The target was an XRE family transcriptional regulator.

Target sequence: MDSASELRERVKTMRRSAMAAALRNINLHVFKSKASAKQLSEYVADRLEVEPIEVRLWLIGEGVPESHVAGLLAVLNENSVWARHQLLPSERLAKAYEEDLYA

Starting nanobody (VHH), numbered sequentially along the chain: DVQLVESGGGLVNPGGSLRLSCAASGRTISTDGVGWFRQAPGKEREFVVAINRDGSTKDAVSLEGRFTISRDNAKNTVYLQINSLRPEDTAVYYCASDRRFGDFIFEEEYEYDYWGQGTLVTVSS

Backbone model:
Amino acid sequence: MDSASELRERVKTMRRSAMAAALRNINLHVFKSKASAKQLSEYVADRLEVEPIEVRLWLIGEGVPESHVAGLLAVLNENSVWARHQLLPSERLAKAYEEDLYA
Amino acid sequence: DVQLVESGGGLVNPGGSLRLSCAASGRTISTDGVGWFRQAPGKEREFVVAINRDGSTKDAVSLEGRFTISRDNAKNTVYLQINSLRPEDTAVYYCASDRRFGDFIFEEEYEYDYWGQGTLVTVSS
Repeated sequence: MDSASELRERVKTMRRSAMAAALRNINLHVFKSKASAKQLSEYVADRLEVEPIEVRLWLIGEGVPESHVAGLLAVLNENSVWARHQLLPSERLAKAYEEDLYA
Repeated sequence: DVQLVESGGGLVNPGGSLRLSCAASGRTISTDGVGWFRQAPGKEREFVVAINRDGSTKDAVSLEGRFTISRDNAKNTVYLQINSLRPEDTAVYYCASDRRFGDFIFEEEYEYDYWGQGTLVTVSS
């Protein structure tokens, strides 16, 4: 795999990990860390007016799509302080955070 | 990257108990989420019970607490204890694992990357 392909895969992994961190944050603050992934997906999906399966596919795929970042931030920011770059890290940020981000 | 092999299935009487094993090889699954699913003849595969890497569990409500999952990381094995067996529990039982998000409890098939071949449990009617 060439260097450009490796960076693209790293960005995808970072975005997936960011989605997982977002759901963990919601679990902590809304569900006292007691919800299953299904319950988390249903909660987010209801708030964003999408189907729960879409949220599940974000988690196991490439993270939240750009079209839903603002909605997800709104949910997170009811109980936390999140910024766009935490959900959609850039290639430059990927290079900087490679070992610390969402293993 | 991991191979899962279920064992312990067989013919049992109603009201009996059975323990299934899911032995992992190729890597440790100590930080994986692990789930058990089953498929009865003519039906879609359904969720039974799961355990996350922290030991938290969730079972299917319809199974009335008769199914208990446990994990033995020293043996790289996950178990399914089935109590008060009924004819409707007759199915092929599968274990599945997910390494990516082992702290989540996953209840859907598509959330698991690795699957065993299954072990048949038959409860006489």

Every structure and binding effect described here was computed, not measured.

## Round 1: F101Y, D103L, F104Y

The variant carrying F101Y, D103L and F104Y, all in the nanobody's CDR3, showed far poorer predicted binding than the starting design. Originally, F101 lay against the target's R16, A20 and L59, D103 formed a salt bridge with target R24, and F104 nestled among target A20, L23, R24, L40 and L59. The variant could not be placed reliably. It removed a charge pair and added hydroxyls to rings in largely nonpolar surroundings, but these effects could not be separated. The starting design remained the current lead.

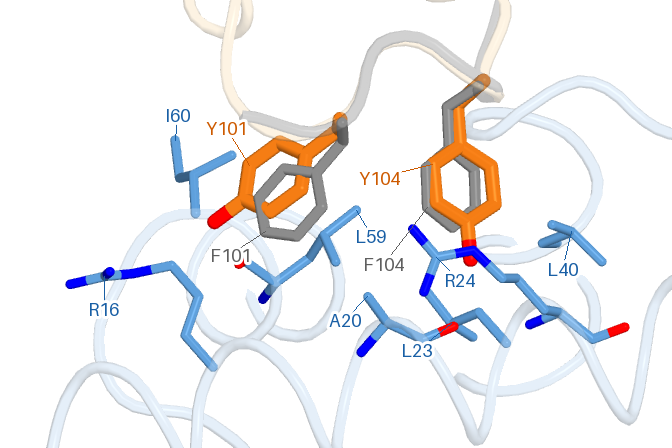
F104Y and F101Y overlaid on the earlier pose near target R16, A20, L23, R24 and L59, with old side chains gray, new ones orange and target residues blue. Only one of the repeated predictions is pictured each time, with dashes for its possible hydrogen bonds; a bond that most other predictions lack is treated as absent in the text.

## Round 2: D98S, R100S, F106Y

Following D98S, R100S and F106Y, predicted binding was greatly enhanced. Binder D98 had made no stable contact, whereas S98 grazed target R56. R100 had hydrogen-bonded to the backbone of target I60 but sat near the equally positive R16; S100 instead hydrogen-bonded to R56. Y106 kept the contact that F106 had with target A37 and gave up L59.

Elsewhere, binder F101, E107 and E108 gained packing against target S17, S36 and K38, respectively, while Y110 left I60. Relief of charge repulsion plausibly helped, although no single mutation could be credited. This variant became the current lead.

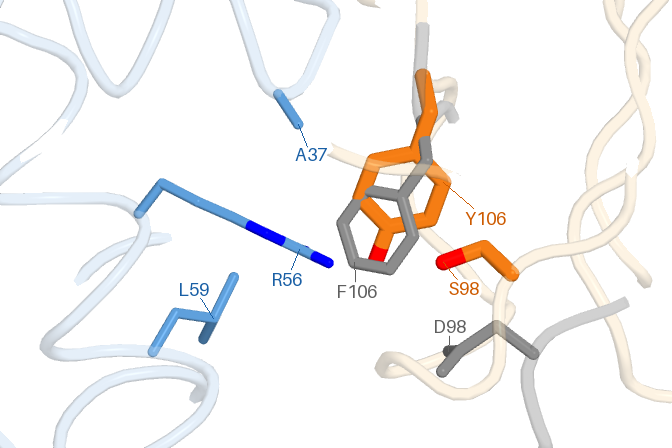
F106Y and D98S with target A37, R56 and L59.

## Round 3: S100E

S100E seemed to help binding in the prediction. The serine's hydrogen bond to target R56 gave way to a salt bridge between E100 and target R16. The position had now gone from positive through neutral to negative, and this single mutation suggested that a charge complementary to R16 was worth more than the hydrogen bond it displaced. S100E was carried into the current lead.

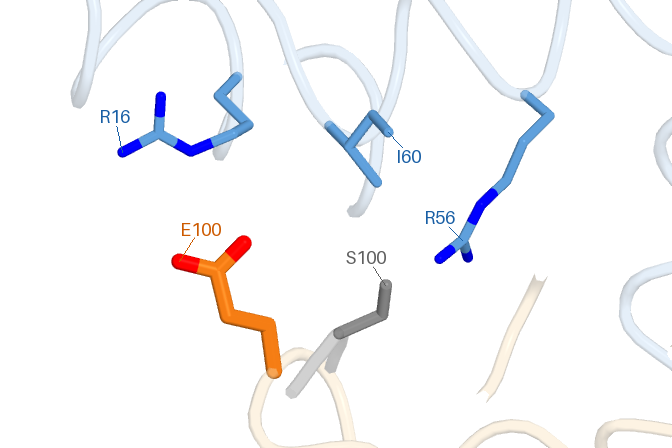
S100E with target R16, R56 and I60.

## Round 4: F104Y

On this prediction, F104Y would make binding far weaker. In the current lead, F104 rested against the target's A20, L23, R24 and L40, and with tyrosine no dependable complex emerged. The only addition was a hydroxyl, which probably either crowded this mostly hydrophobic site or was buried without a partner. This mutation could have been enough to account for round 1. F104 was kept.

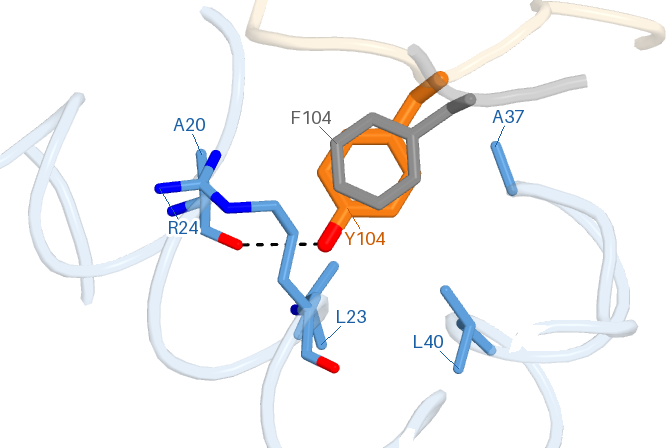
F104Y with target A20, L23, R24, A37 and L40.

## Round 5: D103G, E107D, Y110V

The D103G, E107D and Y110V variant showed much poorer predicted binding. Binder D103 had paired with target R24, E107 had hydrogen-bonded to S36 and leaned on S36 and K38, and Y110 had covered I53 and R56. Each replacement was smaller, so lost reach was a plausible cause, but the variant's position was too uncertain to say which contacts survived. None of the mutations was retained.

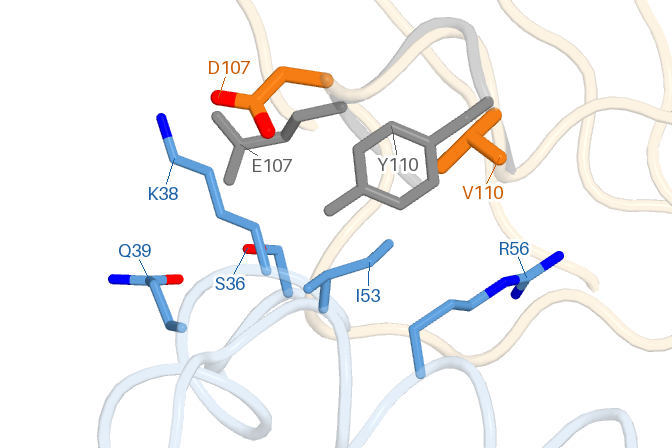
Y110V and E107D overlaid on the earlier pose near target S36, K38, I53 and R56.

## Round 6: E111Y

Following E111Y, modelled binding was sharply reduced, and no trustworthy pose was found. Binder E111 had formed a salt bridge with target R56 in the starting design; in the current lead it packed against R56 and shared a backbone hydrogen bond with it. A bulky, neutral ring may have disturbed that fit while removing a negative charge near the arginine. E111 stayed.

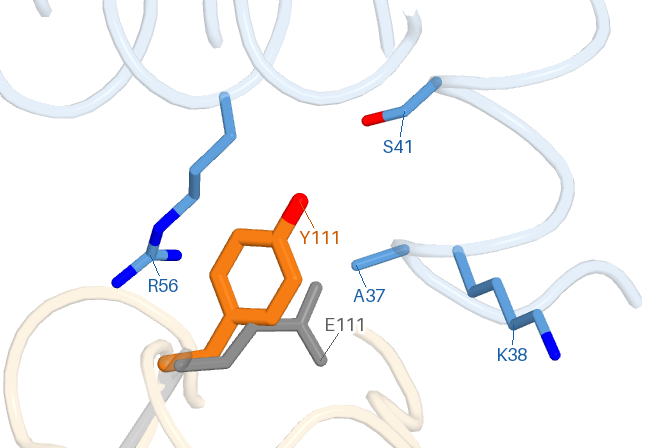
E111Y overlaid on the earlier pose near target A37, K38, S41 and R56.

## Round 7: F101L, F104W, Y106I

Together, F101L, F104W and Y106I seemed to hurt predicted binding badly. The original rings had met target R16, S17, A20 and L59 (F101), the hydrophobic site around L23 and L40 (F104), and A37 (Y106). All the replacements were hydrophobic, yet the binding mode was left unresolved. Shape therefore appeared to matter as well as hydrophobicity, though the responsible position was unknown. The current lead was unchanged.

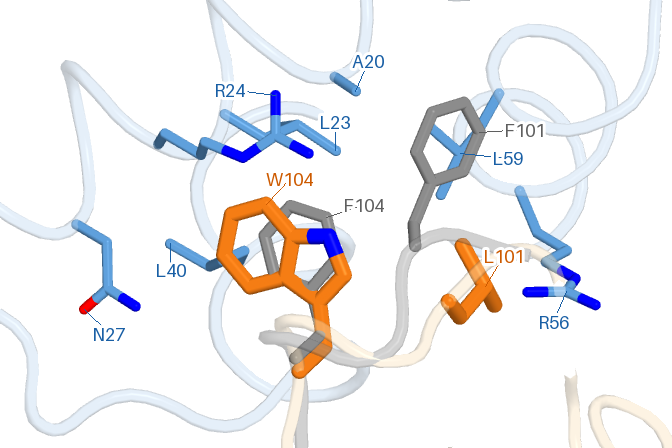
F101L and F104W overlaid on the earlier pose near target A20, L23, R24, L40 and L59.

## Round 8: Y110Q

Y110Q was predicted to make binding far weaker. Where the tyrosine had packed against target I53 and R56, glutamine only brushed those residues and I60. Binder E108 picked up a contact with R56, but E111 lost its backbone hydrogen bond there. A flat aromatic ring can cover both an isoleucine and the face of an arginine, and a slender polar chain apparently could not substitute. Y110 was retained.

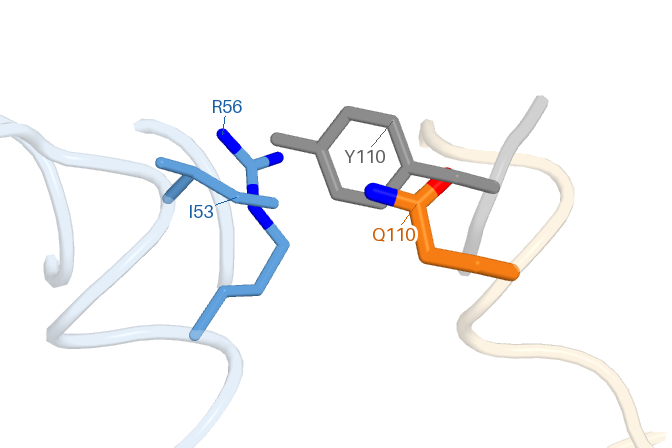
Y110Q with target I53 and R56.

## Round 9: Y106F

The Y106F variant showed poorer predicted binding. Both rings packed against target A37, but with phenylalanine, binder F101 lost touch with target S17 and the backbone hydrogen bond between E111 and R56 disappeared. This reversal of a round 2 mutation supported tyrosine in the current lead. Its hydroxyl may have helped position the loop, although no direct contact explained the benefit. Y106 stayed.

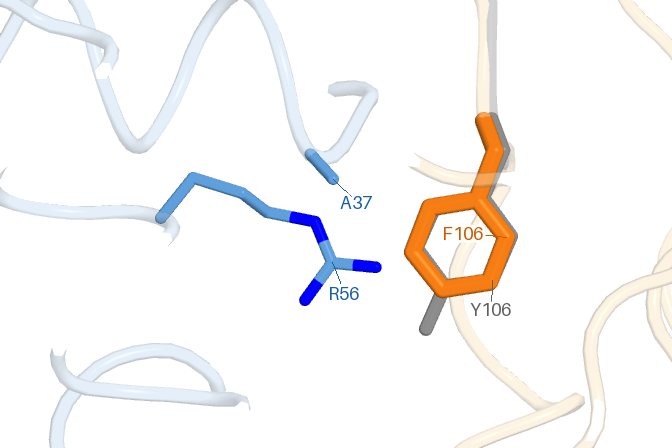
Y106F with target A37 and R56.

## Round 10: D103S

Following D103S, predicted binding was greatly reduced. The aspartate had formed a salt bridge with target R24, and the serine variant had no well-defined placement. Serine is small and polar but uncharged, so the result pointed to a need for the carboxylate. The leucine and glycine tried earlier in combinations fitted that reading. D103 was kept.

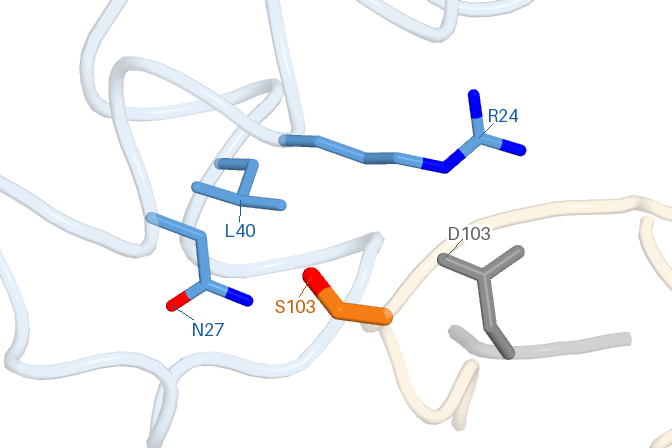
D103S overlaid on the earlier pose near target R24, N27 and L40.

## Round 11: E100K, F101Y, Y106F

The combination of E100K, F101Y and Y106F seemed very harmful to modelled binding and yielded no credible complex. Lysine put a positive charge where E100 had paired with target R16. F101Y added a hydroxyl to the ring lying on R16, S17, A20 and L59, while Y106F, beside A37, had already been unfavorable alone. Renewed repulsion was a likely contributor but was not isolated. The current lead stood.

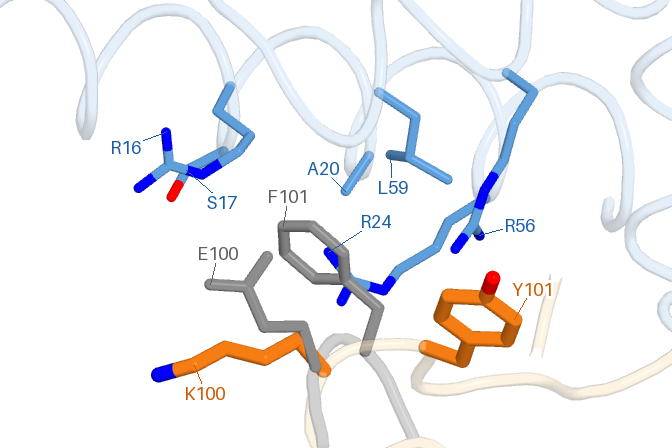
F101Y and E100K overlaid on the earlier pose near target R16, S17, A20 and L59.

## Round 12: Y106T, E108D, E111P

On this prediction, Y106T, E108D and E111P would make binding much weaker. Threonine removed the ring next to target A37, and aspartate shortened the side chain that had packed against and formed a salt bridge with K38. Proline removed the charge beside R56 and would also restrict the backbone. With the pose uncertain, any of these could have been responsible, and all were dropped.

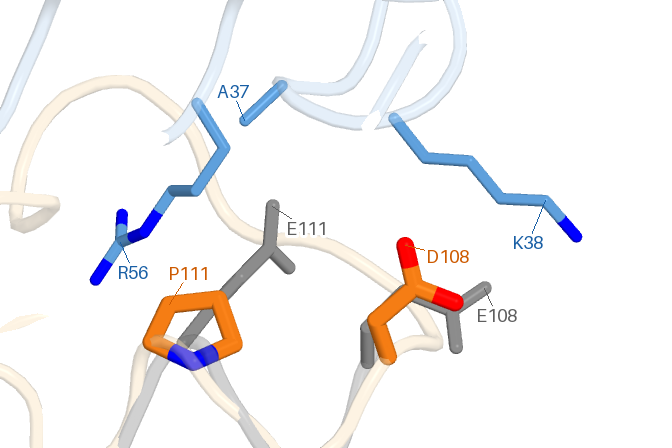
E108D and E111P overlaid on the earlier pose near target A37, K38 and R56.

## Round 13: D103E, I105N, E108Y

The D103E, I105N and E108Y variant showed far poorer predicted binding and could not be positioned with confidence. D103E kept the charge facing target R24 but lengthened the side chain. E108Y removed the partner of K38. Binder I105 had packed on target S36 and formed a main-chain hydrogen bond with A37, which asparagine could in principle preserve, though with less nonpolar surface. The individual effects were unresolved, and the current lead was kept.

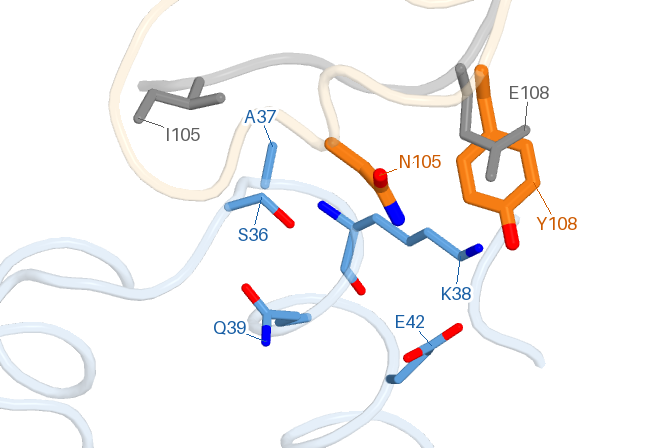
E108Y and I105N overlaid on the earlier pose near target S36, A37 and K38.

## Round 14: D103L, F104E, E108D

Following D103L, F104E and E108D, computed binding fell steeply, leaving no reliable picture of the contacts. Leucine could not replace the salt bridge to target R24, and aspartate offered less reach toward K38. Glutamate at 104 put an acid near R24, but in place of the ring that had met A20, L23 and L40, where burying a charge would probably be costly. The combination was discarded.

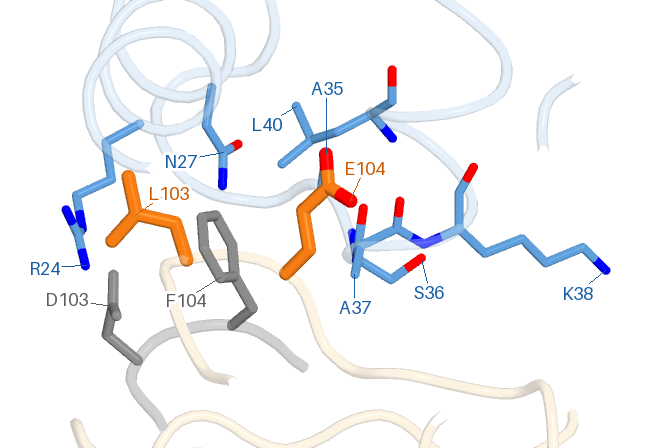
F104E and D103L overlaid on the earlier pose near target R24, N27, A37 and L40.

## Round 15: Y110M

Y110M seemed to hurt predicted binding severely. The tyrosine had lain across target I53 and R56, whereas the methionine variant gave no convincing pose. Methionine is hydrophobic but flexible and lacks a flat face. Taken with Y110Q, this suggested that the site favored the tyrosine ring over either a polar or a nonpolar chain. Y110 remained.

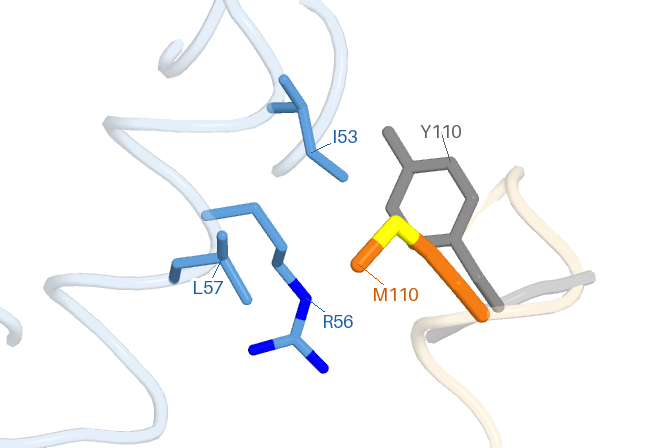
Y110M with target I53, R56 and L57.

## Round 16: E108D

On this prediction, E108D would make binding far weaker. Binder E108 had both packed against target K38 and formed a salt bridge with it; with aspartate, the arrangement of the complex was uncertain. The charge was unchanged, so the missing methylene probably mattered for reach or loop shape. This mutation alone could have accounted for rounds 12 and 14. E108 was retained.

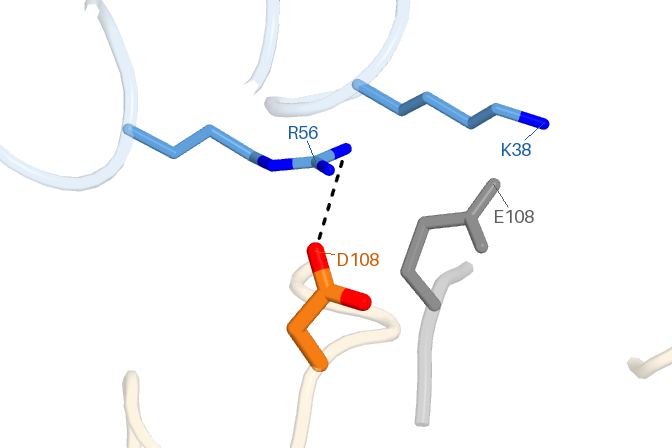
E108D with target K38 and R56.

## Round 17: E100Y, I105A, Y110W

The E100Y, I105A and Y110W variant showed much poorer predicted binding, again without a dependable pose. It removed the acid paired with target R16, trimmed the side chain resting on S36, and enlarged the ring over I53 and R56. Because these came together, the result did not establish whether tryptophan alone could serve at 110. The current lead was unchanged.

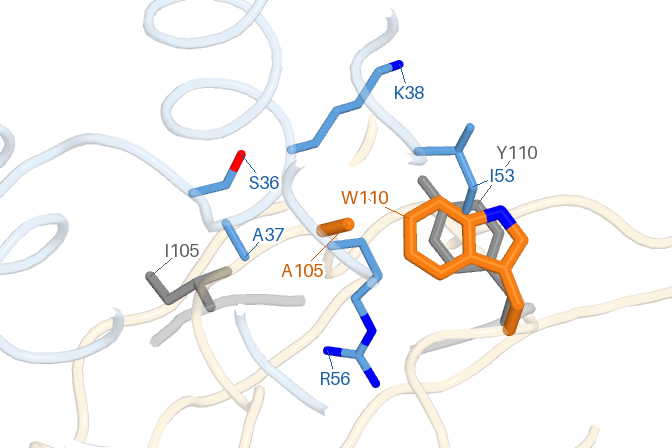
Y110W and I105A overlaid on the earlier pose near target S36, A37, I53 and R56.

## What the predictions favored

The best design came from round 3. It differed from the start by D98S, R100E and F106Y, had a confidently modelled interface, and was predicted to bind far better.

Final sequence: DVQLVESGGGLVNPGGSLRLSCAASGRTISTDGVGWFRQAPGKEREFVVAINRDGSTKDAVSLEGRFTISRDNAKNTVYLQINSLRPEDTAVYYCASSREFGDFIYEEEYEYDYWGQGTLVTVSS

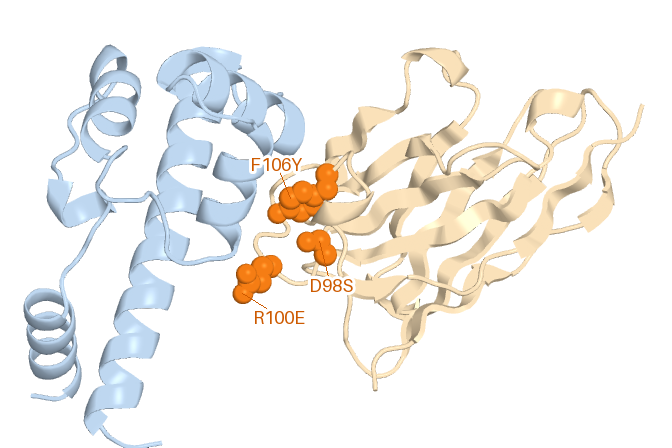
The whole final complex, with the target pale blue, the binder pale orange and side chains that differ from the start as orange spheres.

CDR3 carried the interface, against a largely helical target surface that mixed positive charges with hydrophobic patches. The predictions favored acidic binder residues facing those charges: E100 at R16, D103 at R24, E108 at K38 and E111 beside R56. Length mattered too, since aspartate did not replace glutamate at 108.

Between the charges, the predictions favored particular rings: phenylalanine at 104 against target A20, L23, R24 and L40, tyrosine at 106 beside A37, and tyrosine at 110 over I53 and R56. Binder F101 lay on the patch around A20 and L59, while I105 and E107 held the stretch from S36 to K38. These three, like S98, were never varied alone, so their requirements were less certain. Binder R53 in CDR2 sat near the like-charged target R24 and was untested.

The predictions argued against a positive charge facing R16, removal or shortening of the acids that formed salt bridges, a hydroxyl on F104, loss of the one on Y106, a flexible chain at 110, and tyrosine at 111.